# Reshaping a minibinder against a MORN repeat protein

The surface this binder covers is a stretch of beta strands and connecting loops, where aromatic and aliphatic side chains lie among charged ones. It belongs to a MORN repeat variant from Pseudobacteriovorax antillogorgiicola.

Target sequence: MGNRALSFVSWLALSTNLLGAVNGAKQTRNGYYLQPPLQLREAREVRTKFYPSGEIYEWSVLQKGQVLKRRLYWENGQIMAAFQYSNGLKHGLQREWYDNGKLSGQSEFALGKEVGWHKQWDEAGNLYVNYLVRNGRAFGLQNTRQCSTKL

Starting binder, 72 residues: MYELEIRFKADGQPQRVVSPLSEKAYEALRSNPAVAKRAREKLKDLLQAAYGEEVTIEDVSVRARPSPGEEQ

Structure prediction before any mutation:
């Protein structure tokens, strides 16, 4: 109890715009409801984990103990992963990056099941996984790293 | 043993988040203004992404906590 108000960290406020329309072209075609916004209702919890250096390495949004969003960061500040969930299962667009900022993977899920496009790139930026999942079947290239699709 | 507390408004409603903070991370944030600045900027951006709207940070504080389960 004695130490609870001991330090005050000086902070500088910067404005930034992260409110890009995530797949905005997709959201407007599903009808127009007078429902509340897509934001969480209640019991939303945010957790942050830090490297020993003080840099953020993980950030999570939860509702009722279940994760909705996770972001991971390399210690150099570059984003490592951005994951989305529904009912505790991967849902929506999932992305990963190398520590140099290049995209390493992008996948689509619906309640834990693969849907849509699945892509992976090597560090040189070459696409070596590129398949579409429809009706539970995959169509396209799977794991062609350094073999046939690159000249 | 430490906690980072952020109080802010989203959609006009007061909100509060608390995150665990290791002793080393606390020391780094306390002693290094550049690290603290980067962390604050990133946290504001992340809170805005989580709530889908502009967020106004009202207070950021850090405090020590005794271990759970000890007599107090």
């Amino acid at each position: 109890m004695g130490n609870r108000a001991l330090s005050f960290v000086s902070w500088l406020a910067l404005s930034t715009n992260l409110l890009g329309a995530v797949n905005g072209a997709k959201q407007t075609r599903n009808g127009y409801y007078l429902q509340p916004p897509l934001q969480l209702r209640e019991a939303r919890e945010v957790r942050t984990k830090f490297y020993p250096s003080g840099e953020i390495y993980e950030w999570s949004v939860l509702q009722k103990g279940q994760v909705l969003k996770r972001r991971l960061y390399w210690e150099n500040g570059q984003i490592m992963a951005a994951f989305q969930y529904s009912n505790g299962l991967k849902h929506g667009l999932q992305r990963e990056w190398y520590d140099n900022g290049k995209l390493s993977g992008q996948s689509e899920f619906a309640l834990g099941k693969e849907v849509g496009w699945h892509k992976q790139w090597d560090e040189a930026g070459n696409l070596y996984v590129n398949y579409l999942v429809r009706n539970g079947r995959a169509f396209g290239l799977q794991n062609t790293r350094q073999c046939s699709t690159k000249l | 043993m430490y906690e980072l507390e952020i109080r802010f408004k989203a959609d006009g409603q007061p909100q509060r988040v608390v995150s665990p903070l290791s002793e080393k991370a606390y020391e780094a944030l306390r002693s290094n203004p550049a690290v603290a600045k980067r962390a604050r900027e990133k946290l504001k951006d992340l809170l805005q992404a989580a709530y889908g709207e502009e967020v106004t940070i009202e207070d950021v504080s850090v405090r020590a906590r005794p271990s759970p389960g000890e007599e107090q």

All structures and binding effects here are inferred by computation, not measured. Each trial makes one or two swaps in the incumbent, the best design so far, and is judged against it. Swapped residues always belong to the binder.

## Trial 1: lysine 42 to asparagine, leucine 46 to tyrosine

Predicted affinity is far lower. In the incumbent's second helix, Lys42 lies against the target's Ile56 and Tyr73 and hydrogen-bonds to its Gly77 backbone, while Leu46 meets target Trp59 and Tyr73. The variant cannot be placed reliably. Asparagine may be too short or tyrosine too bulky.

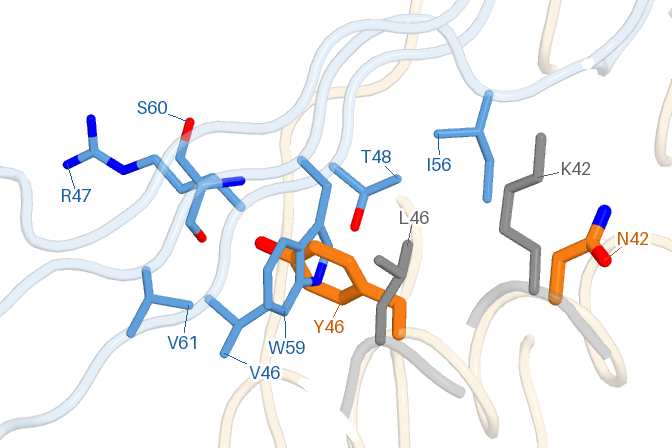
Lysine 42 to asparagine and leucine 46 to tyrosine near target Ile56 and Trp59, with old side chains gray, new ones orange and target residues blue. Throughout, dashed lines are the polar contacts of just the one model drawn; the description keeps to bonds found in a majority of the models.

## Trial 2: lysine 42 to phenylalanine

This swap is expected to hurt badly, and no dependable binding position emerges. Phenylalanine offers a nonpolar surface, but its rigid ring probably cannot replace a flexible chain that both lines target Ile56 and Tyr73 and donates a hydrogen bond.

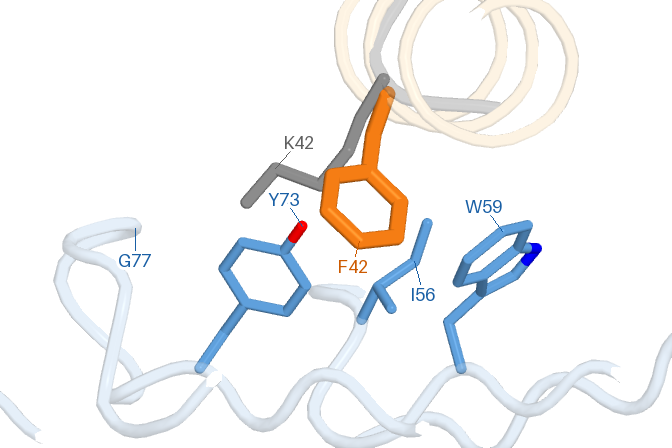
Lysine 42 to phenylalanine beside target Ile56, Trp59, Tyr73 and Gly77.

## Trial 3: alanine 36 to aspartate, leucine 43 to arginine

The variant is predicted to bind more weakly. Position 36 makes no lasting target contact either way. Leu43, in the second helix, rests on target Thr48 and Ile56, whereas arginine meets Phe50. The binder shifts, its Leu29 losing Phe50 and its Val35 gaining target Glu55. A charge may be unwelcome in this largely nonpolar patch.

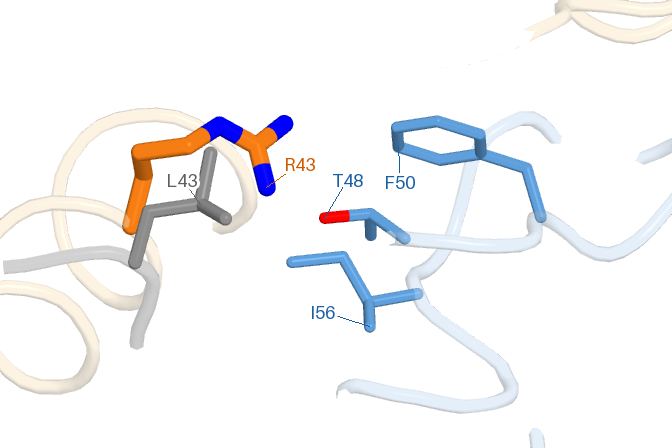
Leucine 43 to arginine among target Thr48, Phe50 and Ile56.

## Trial 4: arginine 38 to glutamine, lysine 44 to leucine

These second-helix swaps lower predicted affinity. Arg38's salt bridge to target Glu55 becomes a hydrogen bond, and binder Leu29 leaves target Gly54 as the pose moves. Position 44 has no stable contact before or after, so the lost charge pairing is the likelier cause.

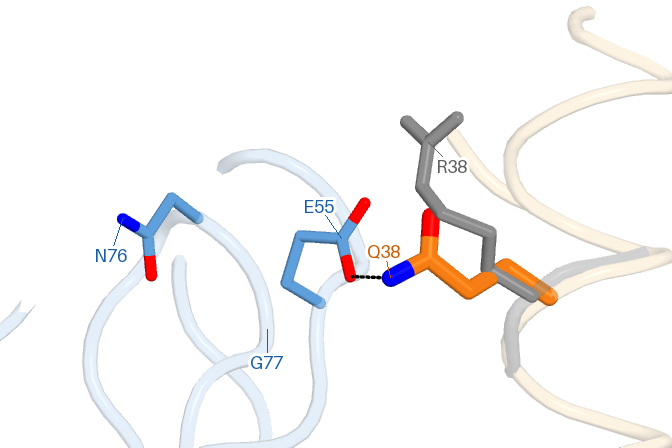
Arginine 38 to glutamine with target Glu55, Asn76 and Gly77.

## Trial 5: lysine 24 to arginine, alanine 25 to phenylalanine

Much weaker binding is predicted. In the first helix, Lys24 leans on target Pro52, and Ala25 skims the target around Phe50 and Gly54. The variant's placement is uncertain, but a phenyl ring plausibly needs more room than this close approach allows.

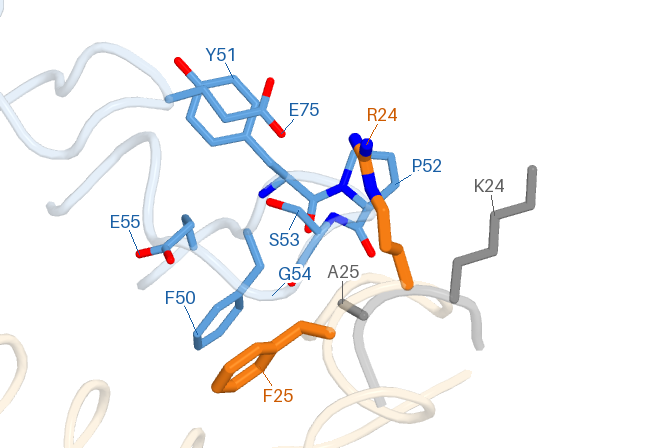
Lysine 24 to arginine and alanine 25 to phenylalanine by target Phe50, Pro52 and Gly54.

## Trial 6: valine 35 to arginine, lysine 42 to glycine

Predicted affinity falls steeply, leaving no trustworthy pose. Val35, in the second helix, sits against target Gly54, where arginine may be too large. Glycine also removes the Lys42 side chain and could loosen the helix, so either swap might be responsible.

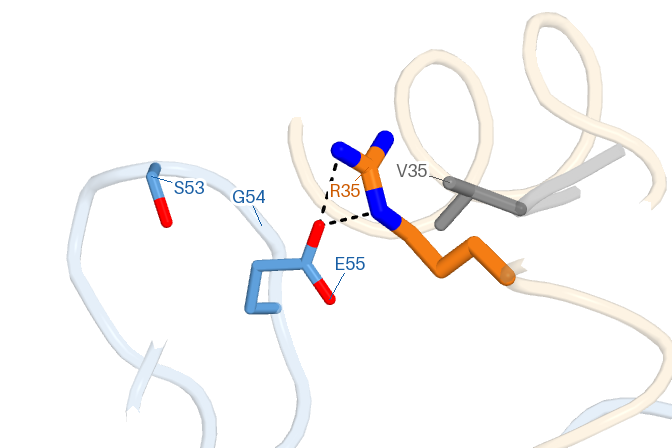
Valine 35 to arginine near target Ser53, Gly54 and Glu55.

## Trial 7: serine 19 to alanine, aspartate 45 to glutamate

This variant is predicted to bind more tightly and becomes the incumbent. On the second strand, Ala19 keeps serine's contact with target Thr48 but gives up its hydrogen bonds. The binder resettles, bringing its Ala25 against target Pro52. Position 45 stays without a steady partner, though glutamate generally suits a helix better than aspartate. Neither swap can take sole credit.

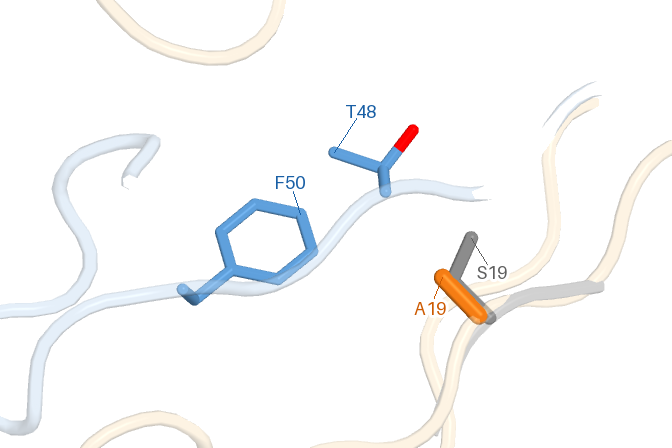
Serine 19 to alanine beside target Thr48 and Phe50.

## Trial 8: valine 35 to glutamine, alanine 50 to phenylalanine

Together, these swaps are expected to hurt. Gln35 adds a hydrogen bond to the target's Gly54 backbone and touches Glu55. Late in the second helix, Phe50 meets target Arg44, Trp59 and Val61, but Ala50's backbone hydrogen bond to Arg44 disappears. The pose shifts, suggesting that the larger side chains displace a better fit.

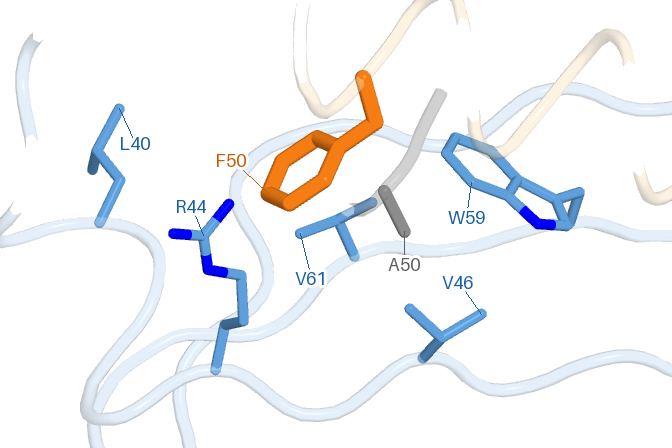
Alanine 50 to phenylalanine among target Arg44, Trp59 and Val61.

## Trial 9: alanine 49 to glutamate, glycine 52 to glutamate

Predicted affinity is higher, and both swaps carry forward. The incumbent's Ala49, in the second helix, only grazes target Trp59 and Arg71. Glu49 lies along Trp59 and forms salt bridges with target Lys69 and Arg71. In the following loop, Glu52 brushes target Arg44, where glycine had no regular contact. Matching these positive charges probably explains the gain, though neither swap is tested alone.

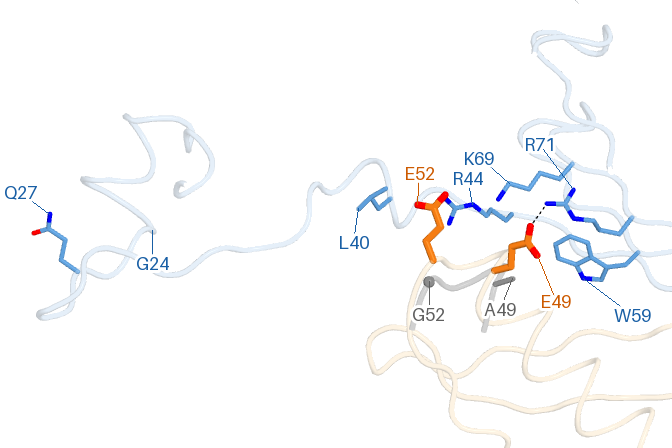
Alanine 49 and glycine 52 to glutamate, with target Arg44, Trp59, Lys69 and Arg71.

## Trial 10: alanine 50 to arginine, glutamate 52 to isoleucine

The pair is expected to hurt severely. Ala50 nestles against target Trp59 and Val61 while its backbone bonds to Arg44, but the variant finds no convincing position. Adding a long positive side chain and removing a negative one near Arg44 could cause both crowding and repulsion.

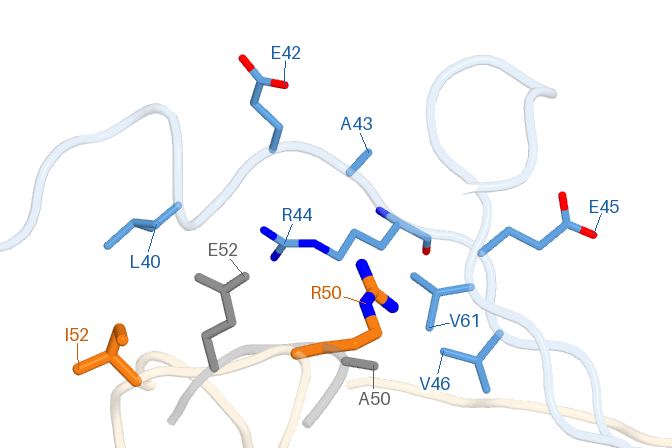
Alanine 50 to arginine and glutamate 52 to isoleucine around target Arg44, Val46 and Val61.

## Trial 11: leucine 21 to tyrosine, glutamate 49 to glutamine

Binding is predicted to be far weaker, with the pose unresolved. Leu21, in a loop, touches target Phe50, and tyrosine may fit poorly there. Neutral glutamine also cannot keep Glu49's salt bridges to target Lys69 and Arg71. This trial cannot separate those effects.

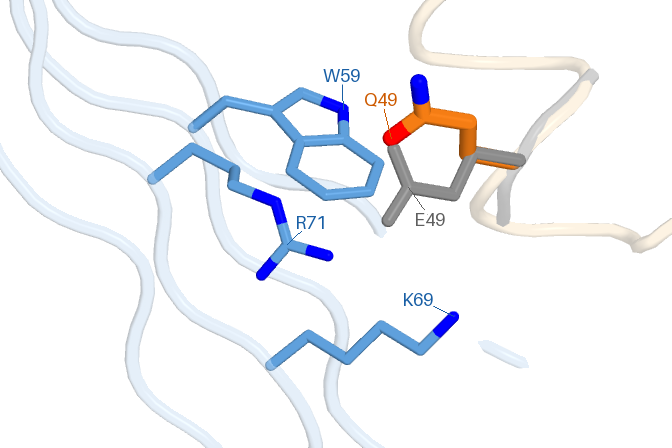
Glutamate 49 to glutamine facing target Trp59, Lys69 and Arg71.

## Trial 12: valine 35 to aspartate, glutamate 52 to glycine

Predicted affinity drops sharply, and the binder has no reliable placement. Position 52 loses only a glancing contact with target Arg44, and earlier incumbents tolerate glycine there. Suspicion therefore falls on Asp35, whose charge may be costly to bury against target Gly54.

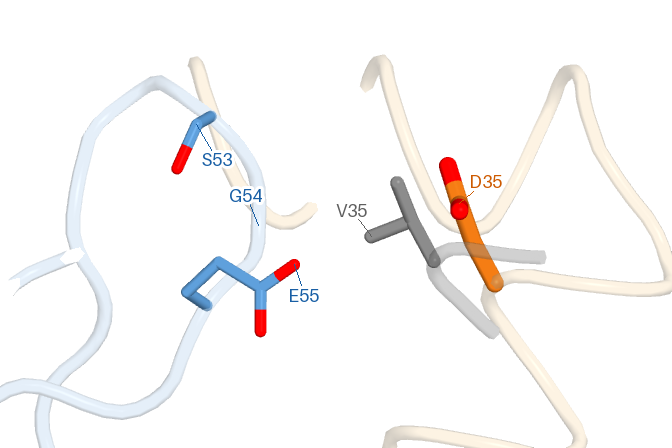
Valine 35 to aspartate next to target Ser53, Gly54 and Glu55.

## Trial 13: leucine 21 to tyrosine

Alone, this swap gives much lower predicted affinity. Tyr21 still contacts target Phe50, but the binder moves, perhaps to accommodate the larger ring. Tyrosine could thus explain much of trial 11, leaving the cost of Gln49 unknown.

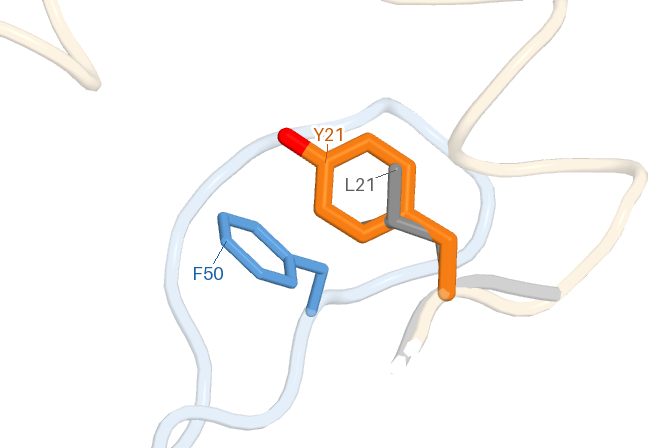
Leucine 21 to tyrosine with target Phe50.

## Trial 14: leucine 4 to glutamate, alanine 50 to valine

This design is predicted to bind more weakly. Leu4, on the first strand, rests against target Phe50, which glutamate scarcely reaches. Val50 keeps alanine's contacts and adds packing against target Arg44. Elsewhere, binder Ala39 gains target Ile56 while binder Glu49 loses Trp59. Reduced nonpolar cover on Phe50 is a plausible cause, although valine may contribute.

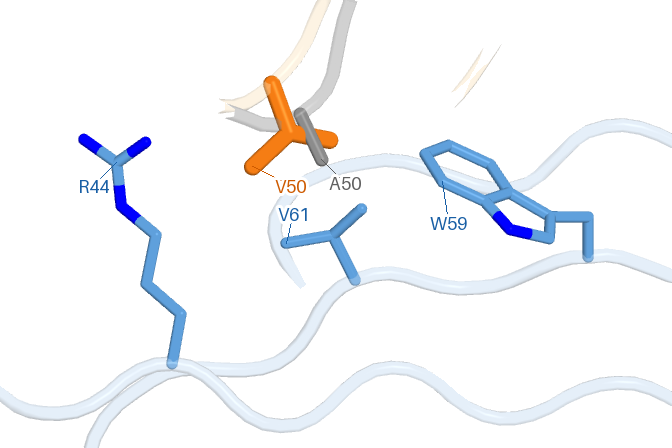
Alanine 50 to valine beside target Arg44, Trp59 and Val61.

## Trial 15: alanine 10 to methionine

The swap is expected to help, and it joins the incumbent. Ala10, on the first strand, has no consistent target contact, but the longer methionine reaches Glu42 in a target helix. Binder Tyr51 also gains contact with Glu42 and target Arg44, including a hydrogen bond to the latter's backbone. Methionine seems to firm up this part of the interface.

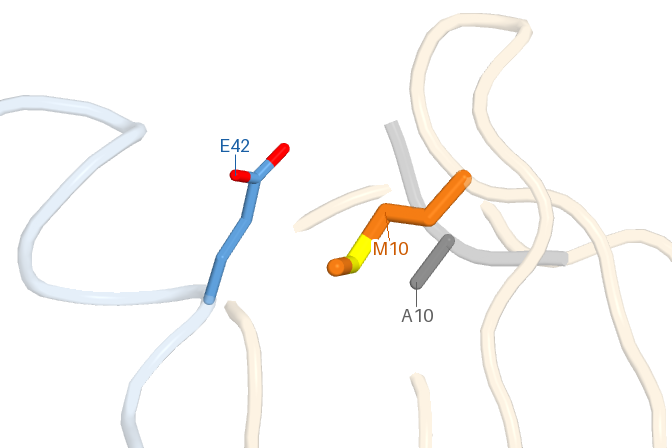
Alanine 10 to methionine near target Glu42.

## Trial 16: leucine 4 to isoleucine

Predicted affinity is essentially unchanged, so the incumbent keeps leucine. Both isomers touch target Phe50, suggesting that nonpolar character matters more here than where the side chain branches.

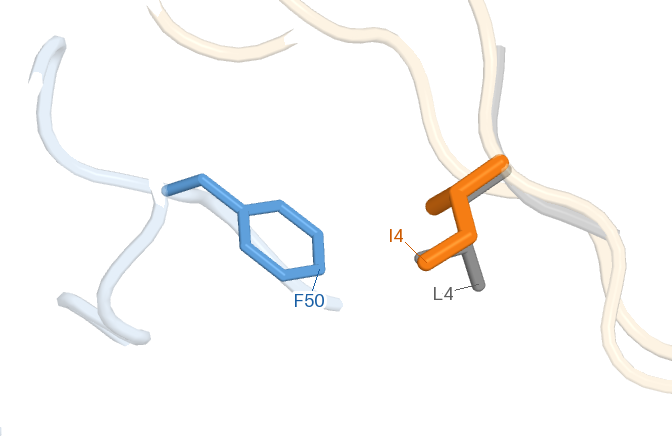
Leucine 4 to isoleucine alongside target Phe50.

## Trial 17: valine 35 to phenylalanine

The variant is predicted to bind far more weakly and cannot be positioned with confidence. Target Gly54 has no side chain, so Val35 lies directly against backbone, probably with too little space for a ring.

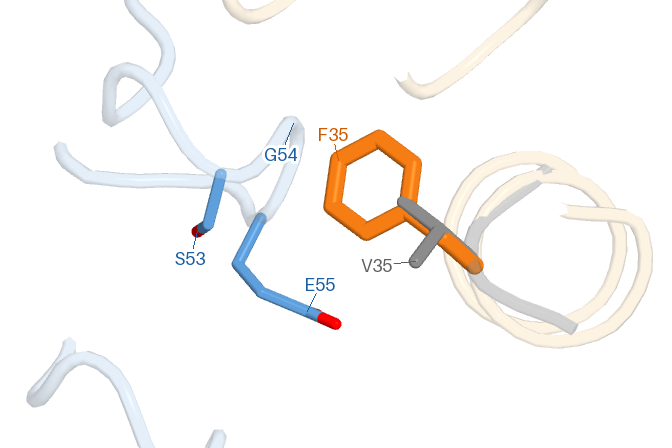
Valine 35 to phenylalanine by target Ser53, Gly54 and Glu55.

## The final design

The best design comes from trial 15. It combines alanine 10 to methionine, serine 19 to alanine, aspartate 45 to glutamate, alanine 49 to glutamate and glycine 52 to glutamate. Its predicted affinity is far higher than the starting binder's, and its interface is modelled confidently.

Final sequence: MYELEIRFKMDGQPQRVVAPLSEKAYEALRSNPAVAKRAREKLKELLQEAYEEEVTIEDVSVRARPSPGEEQ

Here the binder's Glu52 is more engaged than when introduced, forming a salt bridge with target Arg44 and hydrogen bonds with target Tyr33 and Gln35. Binder Glu53 pairs with target Arg41.

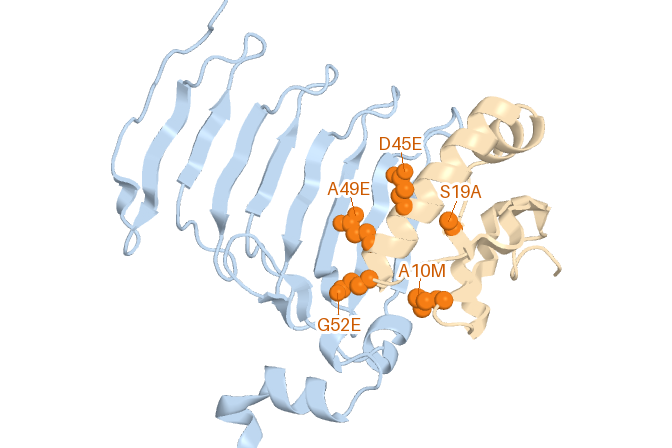
The whole final complex, with the target pale blue, the binder pale orange and side chains that differ from the start as orange spheres.

## What this target wants

The predictions favor medium-sized aliphatic side chains over the target's nonpolar face. Binder Leu4, Leu21 and Leu29 gather around target Phe50, with isoleucine equally acceptable at position 4. Binder Leu43, Leu46 and Leu47 cover target Ile56, Trp59, Tyr73 and Val46, while binder Met10 and Tyr51 extend the interface to target Glu42.

Around that core, they favor complementary polar groups: binder Arg38 for target Glu55, Lys42 for the target's Gly77 backbone, and glutamates at 49, 52 and 53 for target Lys69, Arg71, Arg44 and Arg41.

Where the chains approach closely, compact residues fare best in the models, namely binder Ala25, Val35 and Ala50. The clearest things to avoid are phenylalanine at 35 or 42 and tyrosine at 21, each predicted to be very costly by itself. Charge at 4, 35 or 43 and bulk at 25 or 50 also look unfavorable, though that evidence comes only from paired swaps.